# Side-chain swaps in a minibinder against a Veillonella XRE family regulator

The target was an XRE family transcriptional regulator from Veillonella.

Target sequence: MPLKPLDKIFEKDRNNPTLTESYLEEKAKLENALAVLKAREAAGLTQRDLAKKSGVPQSTIARIEKGANTSLSTMCKIAFALDKQVKISLV

Starting binder sequence: MDEYEEILRQLKTDAAYRREFRRRARETFGEFSPEIRRRALERAARTSPEARSFLRLFREAQAQ

Here is the predicted structure of the unmutated complex.
């Protein structure tokens, strides 16, 4: 089995800074999506309920919960509606 | 031309090779879910030919 070509491409991928940045951004967007989803469901709210309470369009909330990019301002509106605060950590 | 095209050909024709590719992906990128890996590759492929080539391999290995 010709494994050396596989080793080469996986090493290339691991060492690609553009791709590493993309992995981390997509991870952060999906973690954000999960945080919003969990907080909304814990509050017993539908996406429409949260939209009404936060002033954020329901379609925007739906996209955020699917991993779309969003602004800090939008996150703060959502968090306030859920009696939460946004905490930022760079690790 | 090169390593990517050779690997792509093997992925299309050899099920054991596909299984090994997937195994290595799990070992190398286990901290990133398959969804994160796919989304990241799709994003990078917009500006990186290397990422586009890897995305072709990733899709072929997952398609079975």
């Amino acid at each position: 089995m010709p494994l050396k070509p596989l080793d080469k491409i996986f090493e290339k991928d691991r060492n690609n800074p553009t791709l590493t940045e993309s992995y981390l951004e997509e991870k952060a967007k999906l973690e954000n999506a999960l945080a919003v989803l969990k907080a909304r469901e814990a509050a017993g709210l539908t996406q429409r309920d949260l939209a009404k309470k936060s002033g954020v369009p329901q379609s925007t909330i739906a996209r955020i919960e699917k991993g779309a990019n969003t602004s800090l301002s939008t996150m703060c509106k959502i968090a306030f509606a859920l009696d939460k605060q946004v905490k930022i950590s760079l690790v | 031309m090169d390593e990517y095209e050779e690997i792509l050909r093997q992925l299309k024709t050899d099920a054991a090779y596909r299984r090994e590719f997937r195994r290595r992906a799990r070992e190398t990128f286990g901290e990133f879910s398959p969804e994160i890996r796919r989304r990241a590759l799709e994003r990078a492929a917009r500006t990186s030919p290397e990422a586009r080539s890897f995305l072709r391999l990733f899709r072929e290995a997952q398609a079975q």

All structures and binding outcomes described here were computed, not measured.

## Trial 1: Y4W and R43T

Binder Y4, in helix 1, rested against target I9, while binder R43, in helix 3, touched target S22 and formed a salt bridge with E25. The predicted effect of Y4W and R43T on binding was unfavorable. The variant could not be placed reliably on the target. Threonine cannot replace the salt bridge, and tryptophan may have been too bulky, but either swap could have been responsible.

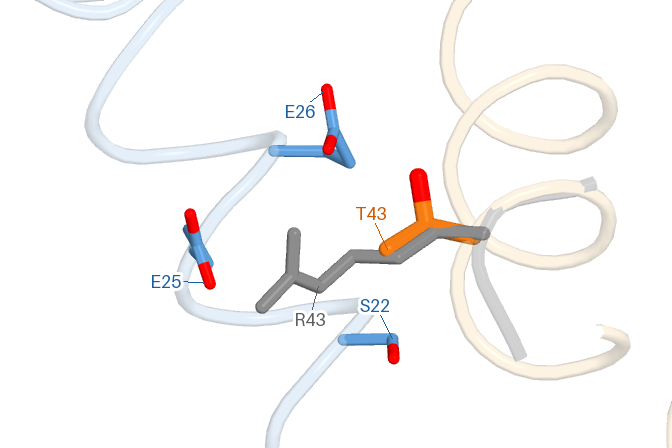
R43T overlaid on the earlier pose, with the old side chain gray, the new one orange, and target S22, E25 and E26 blue. The close-ups each come from a single predicted structure, whose polar contacts are dashed; the description keeps to bonds found in a majority of the models.

## Trial 2: R39K

Binder R39, in helix 3, formed a salt bridge with target E26, touched L30, lay near the like-charged K29 and hydrogen-bonded to the backbone of K66 and G67. With R39K, predicted affinity roughly equaled that of the best design so far, which remained the starting sequence. Lysine touched only target E26, suggesting that arginine's wider network was dispensable, at least while a positive charge remained.

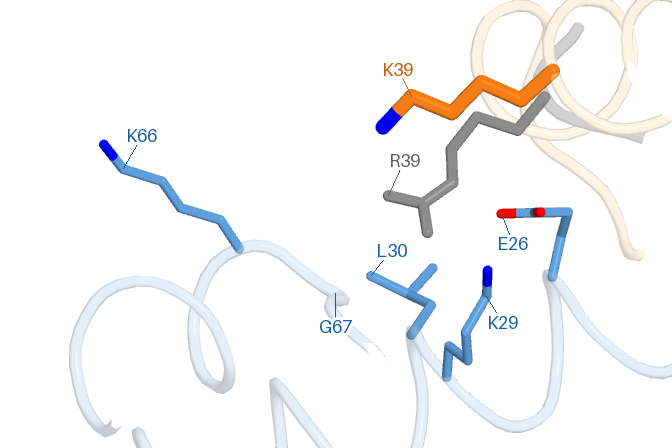
R39K beside target E26, K29, L30, K66 and G67.

## Trial 3: F29I and F32E

In a binder loop, F29 lay against target D13 and Y23, and F32 against target Y23, L24 and K27. Modeling suggested that the binder kept about the same affinity with F29I and F32E, which were not adopted. Isoleucine touched target Y23 and made a backbone hydrogen bond to it, while glutamate found no lasting partner. Neither aromatic ring seemed essential.

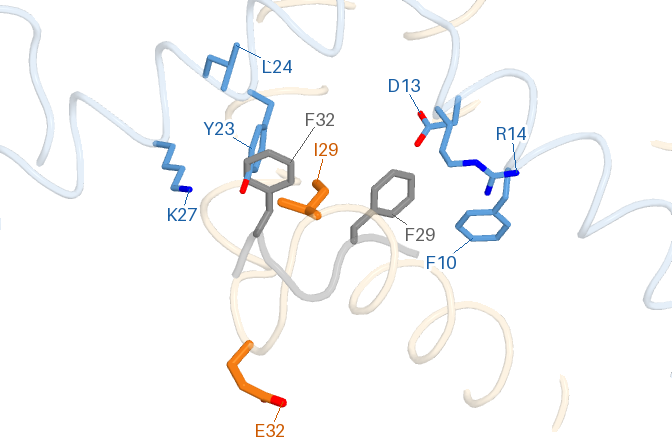
F29I and F32E with target D13, Y23, L24 and K27.

## Trial 4: I36V and R39A

Binder I36, in helix 3, contacted target K27 and L30, one turn from binder R39 and its salt bridge to target E26. Together, I36V and R39A were predicted to weaken binding. No dependable model of the complex emerged. Shortening both side chains probably cost packing around target L30 as well as the charge pair.

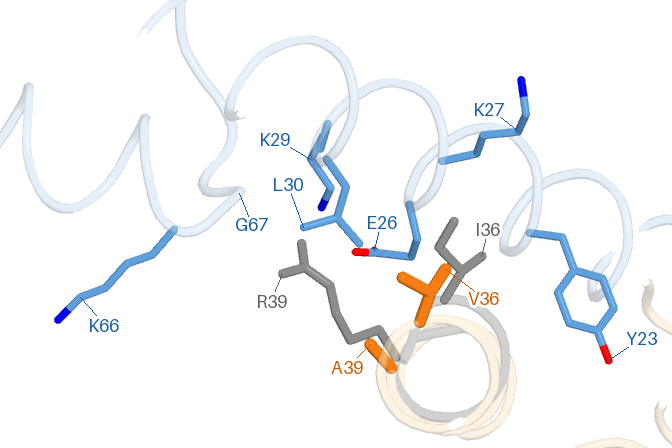
I36V and R39A overlaid on the earlier pose, near target E26, K27 and L30.

## Trial 5: R39E and S48K

Binder R39 paired with target E26, whereas the binder's loop residue S48 only grazed target N16. For R39E with S48K, the predicted outcome was a loss of affinity. The binding geometry was uncertain. Repulsion between the new glutamate and target E26 would fit the earlier tolerance of lysine at 39, although S48K may have contributed.

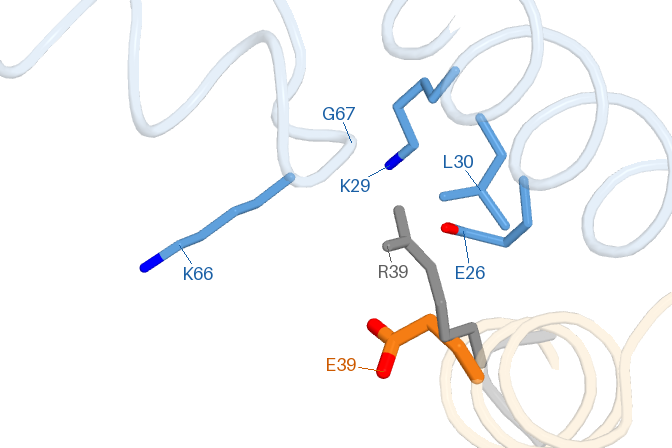
R39E overlaid on the earlier pose, near target E26, K29 and L30.

## Trial 6: I7N and R24Q

Binder I7, in helix 1, nestled among target P5, L6 and I9. Binder R24, in helix 2, lay along target L6 and F10 and formed a salt bridge with D7. The prediction for I7N with R24Q was unfavorable, and it gave no trustworthy arrangement of the chains. A polar amide on a hydrophobic patch, the loss of a charge pair, or both could explain this.

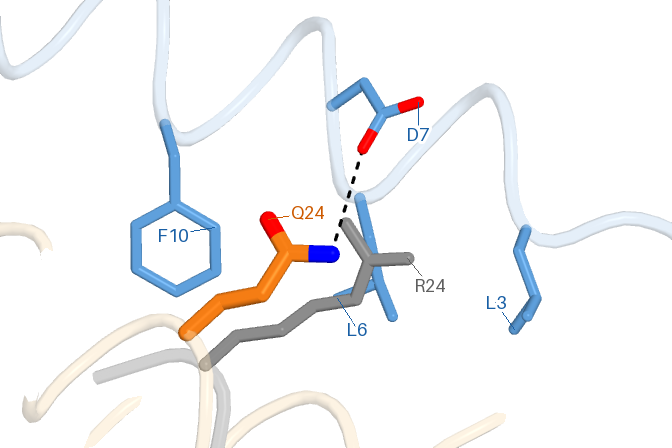
R24Q with target L3, L6, D7 and F10.

## Trial 7: R24L and F32P

Binder R24 met target L6, D7 and F10, and binder F32 met target Y23, L24 and K27. With R24L and F32P, computed affinity trailed that of the best design so far. The new contacts could not be assigned reliably. Leucine, like glutamine, cannot form a salt bridge with target D7, and proline may also have distorted the loop.

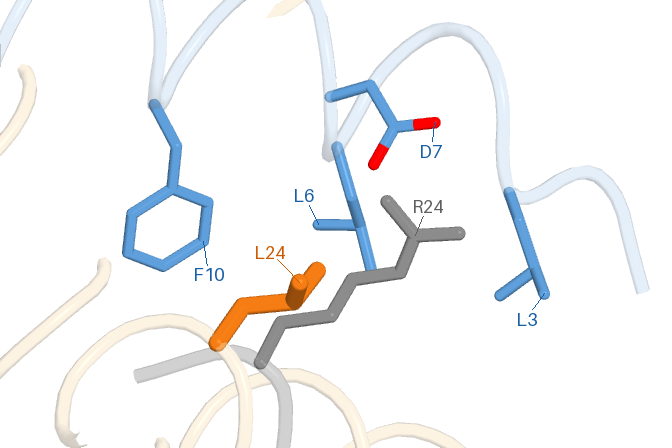
R24L with target L3, L6, D7 and F10.

## Trial 8: I36L

Binder I36 sat against target K27 and L30. Modeling suggested that the binder gained affinity with I36L, and the swap was carried forward. Leucine kept both contacts and reached target E26, which binder R43 now touched too. Moving the side chain's branch point outward probably improved the fit, and leucine also tends to suit a helix better than isoleucine.

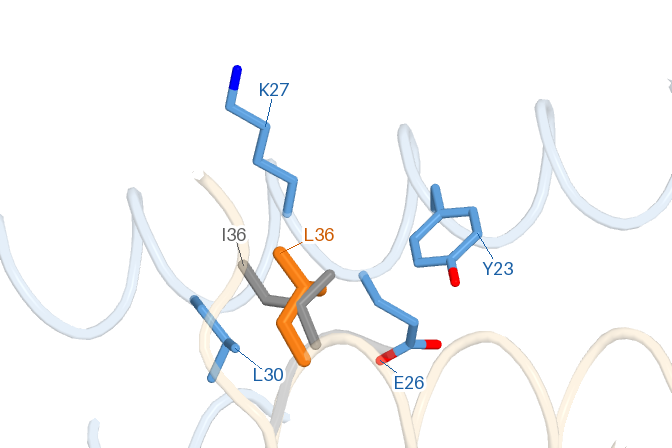
I36L among target Y23, E26, K27 and L30.

## Trial 9: F21M and A40Y

Binder F21, in helix 2, covered target L6 and F10, and binder A40, in helix 3, faced target S22 and Y23. F21M and A40Y were predicted to weaken binding greatly. The chains settled into no convincing complex. Tyrosine was probably too large for alanine's space, though losing the ring at 21 may also have mattered.

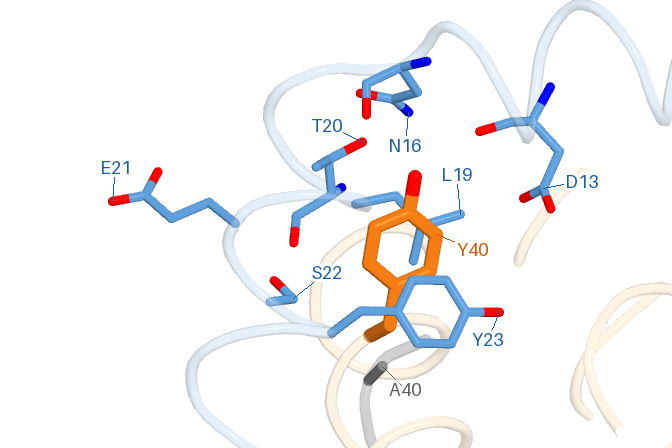
A40Y overlaid on the earlier pose, near target L19, S22 and Y23.

## Trial 10: E50D and F54M

In the binder's helix 4, E50 touched target K12, and F54 touched target I9, F10 and D13. For E50D with F54M, the predicted outcome was a gain of affinity, and both joined I36L. Aspartate only brushed target K12 and N16, methionine kept phenylalanine's partners, and binder T28 regained contact with target F10. Flexible methionine may have fitted more comfortably, but the contacts did not clearly explain the gain.

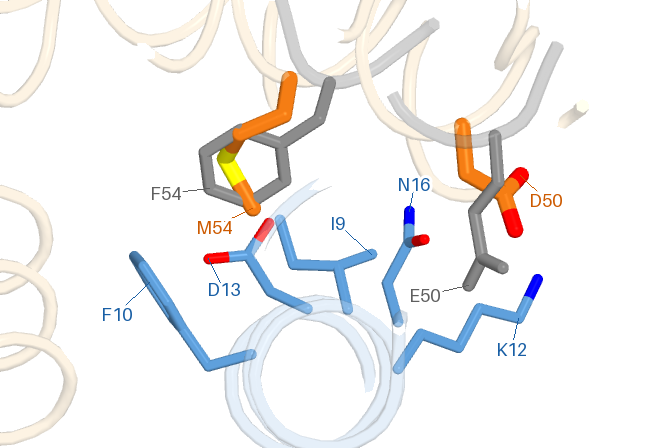
E50D and F54M with target I9, F10, K12, D13 and N16.

## Trial 11: Y17V and F29Q

Binder Y17, in helix 2, contacted target M1, P2 and L6 and hydrogen-bonded to the P2 backbone. Binder F29 touched target D13, L19 and Y23. The computed effect of Y17V and F29Q on binding was about neutral, and neither was kept. Valine made no persistent contact, and glutamine merely skimmed target Y23. The lost contacts may have contributed little.

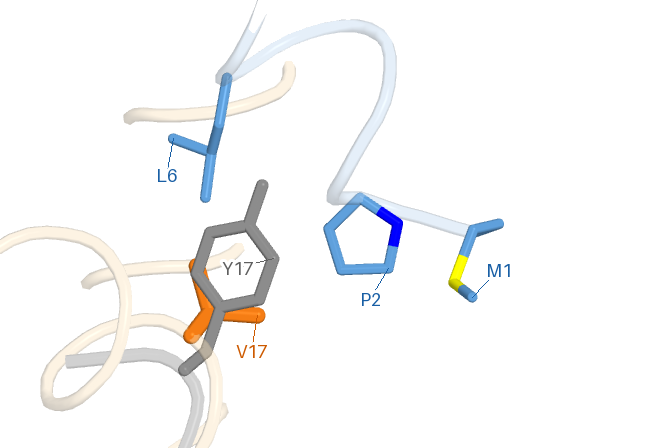
Y17V beside target M1, P2 and L6.

## Trial 12: A44L and D50T

Binder A44, in helix 3, sat against target T18 and L19, while binder D50 lightly touched target K12 and N16. With A44L and D50T, predicted affinity fell far below that of the best design so far. Leucine met target L19 and S22, threonine had no stable partner, and binder L36 lost target Y23 and L30. Added bulk may have displaced helix 3, and removing the negative charge near target K12 may also have hurt.

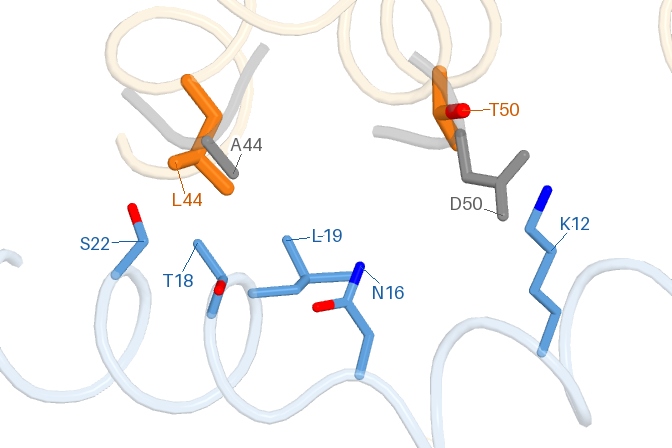
A44L and D50T with target K12, N16, T18, L19 and S22.

## Trial 13: A25S and F32A

Binder A25, in helix 2, contacted target F10, and binder F32 contacted target Y23 and K27. Modeling suggested a large gain in affinity with A25S and F32A, and both were carried forward. Serine hardly reached target F10, alanine still met Y23, and binder F29 gained target T20 while losing D13. A smaller residue at 32 may have let the loop settle better, but the contacts did not account for so large a gain, and neither swap was tested alone.

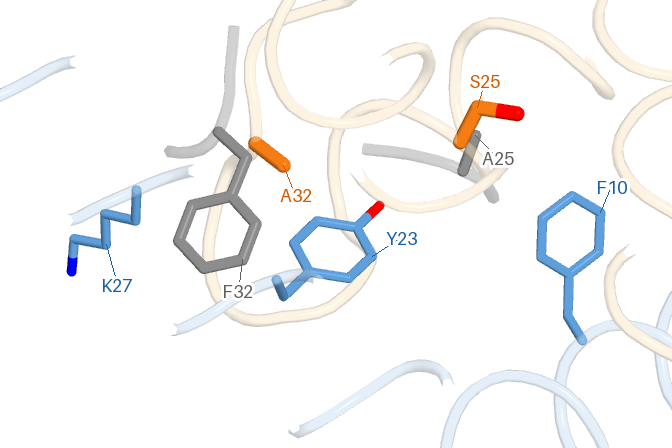
A25S and F32A with target F10, Y23 and K27.

## Trial 14: S25Q and L57I

Binder S25 grazed target F10, and binder L57, in helix 4, grazed target I9. S25Q and L57I were predicted to weaken binding sharply. Glutamine pressed against target F10, isoleucine made no lasting contact, and binder F29 lost target L19, T20 and Y23. The longer side chain at 25 may have shifted the nearby loop, or isoleucine may have disturbed helix 4.

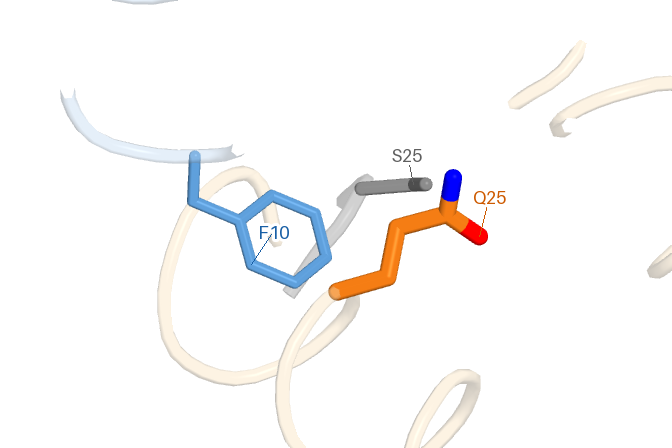
S25Q beside target F10.

## Trial 15: E3W and A44S

Binder E3, in helix 1, formed a salt bridge with target K8. Binder A44 touched target T18 and L19 and made a backbone hydrogen bond to S22. For E3W with A44S, the predicted outcome was a loss of affinity. Tryptophan lay against target P5 and K8, and serine hydrogen-bonded to target S22 and the T18 backbone. These contacts perhaps failed to repay the lost salt bridge or the cost of burying a hydroxyl.

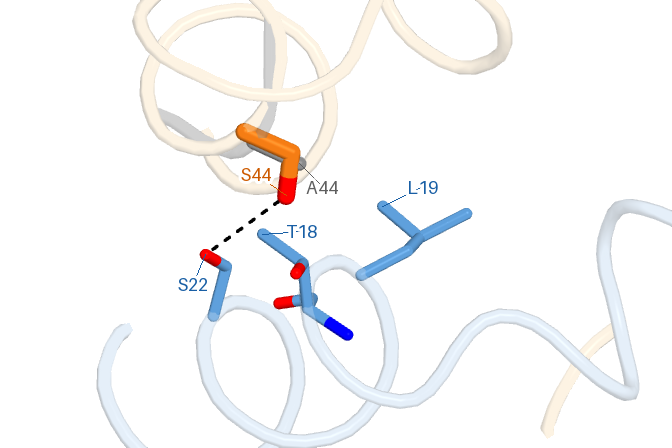
A44S with target T18, L19 and S22.

## Trial 16: I7V and A40V

Binder I7 contacted target P5, L6 and I9, and binder A40 contacted target S22 and Y23. The predicted effect of I7V and A40V was unfavorable. Both valines kept those partners, and V40 added target E26, but binder A32, L41 and A44 lost interactions with target Y23, L19 and S22, respectively. Crowding at 40 was a plausible cause, as was looser packing at 7.

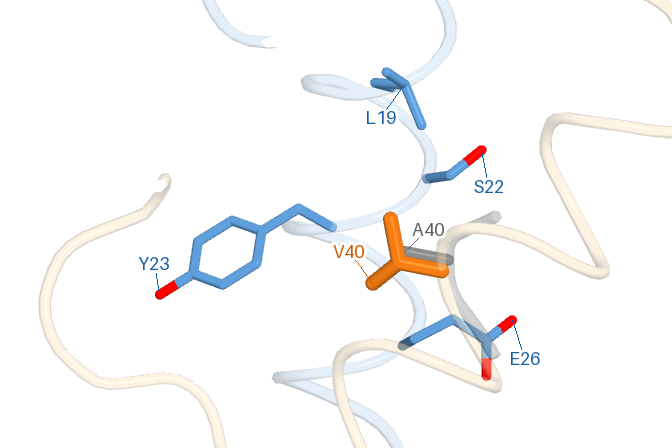
A40V among target L19, S22, Y23 and E26.

## Trial 17: E35W and A40Y

Binder E35, in helix 3, just reached target L30, while binder A40 faced target S22 and Y23. With E35W and A40Y, computed affinity lagged far behind that of the best design so far. No reliable bound structure was obtained. Both variants containing A40Y fared very poorly, pointing to crowding at 40 without clearing E35W.

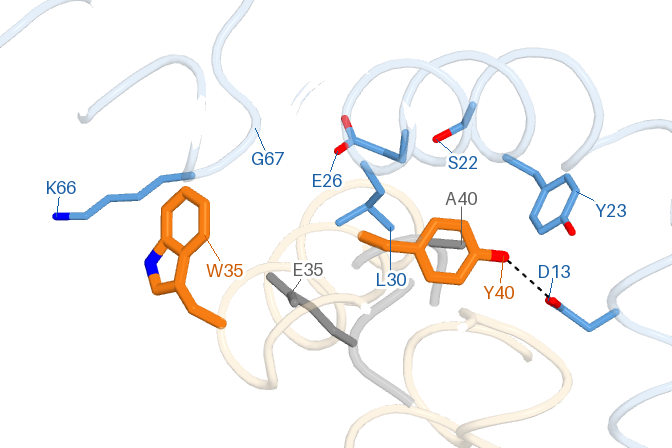
E35W and A40Y overlaid on the earlier pose, near target S22, Y23, E26 and L30.

## What the target wants from a binder

The best design overall combined A25S, F32A, I36L, E50D and F54M, and its predicted binding ranked far above that of the start.

Final sequence: MDEYEEILRQLKTDAAYRREFRRRSRETFGEASPELRRRALERAARTSPDARSMLRLFREAQAQ

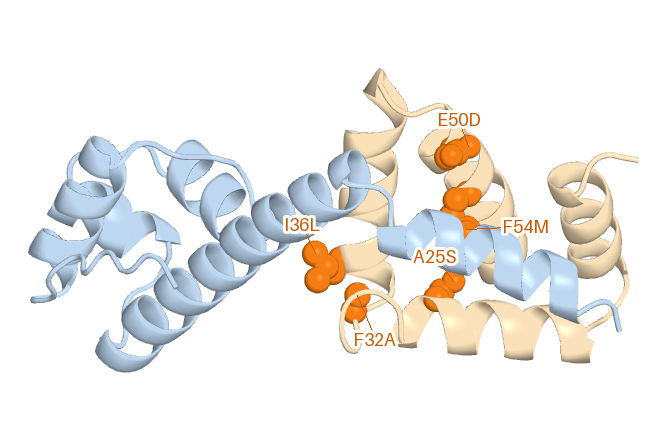
The final complex, with the target pale blue, the binder pale orange and side chains that differ from the start as orange spheres.

The predictions favor hydrophobic cover for target P5, L6, I9 and F10, supplied by binder I7, F21 and M54. They also favor leucine at binder position 36, against target Y23, E26, K27 and L30, the only gain traced to a single swap. Around these patches they favor complementary charges, with binder E3, R24, R37, R39, R43 and D50 pairing with target K8, D7, D13, E26, E25 and K12, respectively. Lysine also served at 39.

Small side chains appear preferable at binder positions 25, 32, 40 and 44, with serine at the first and alanine at the others, while aromatic rings at 17 and 29 seem optional. Although the evidence comes mostly from paired swaps, the predictions argue against adding bulk at 25, 40 or 44, shrinking position 7 or making it polar, and removing or reversing the paired charges.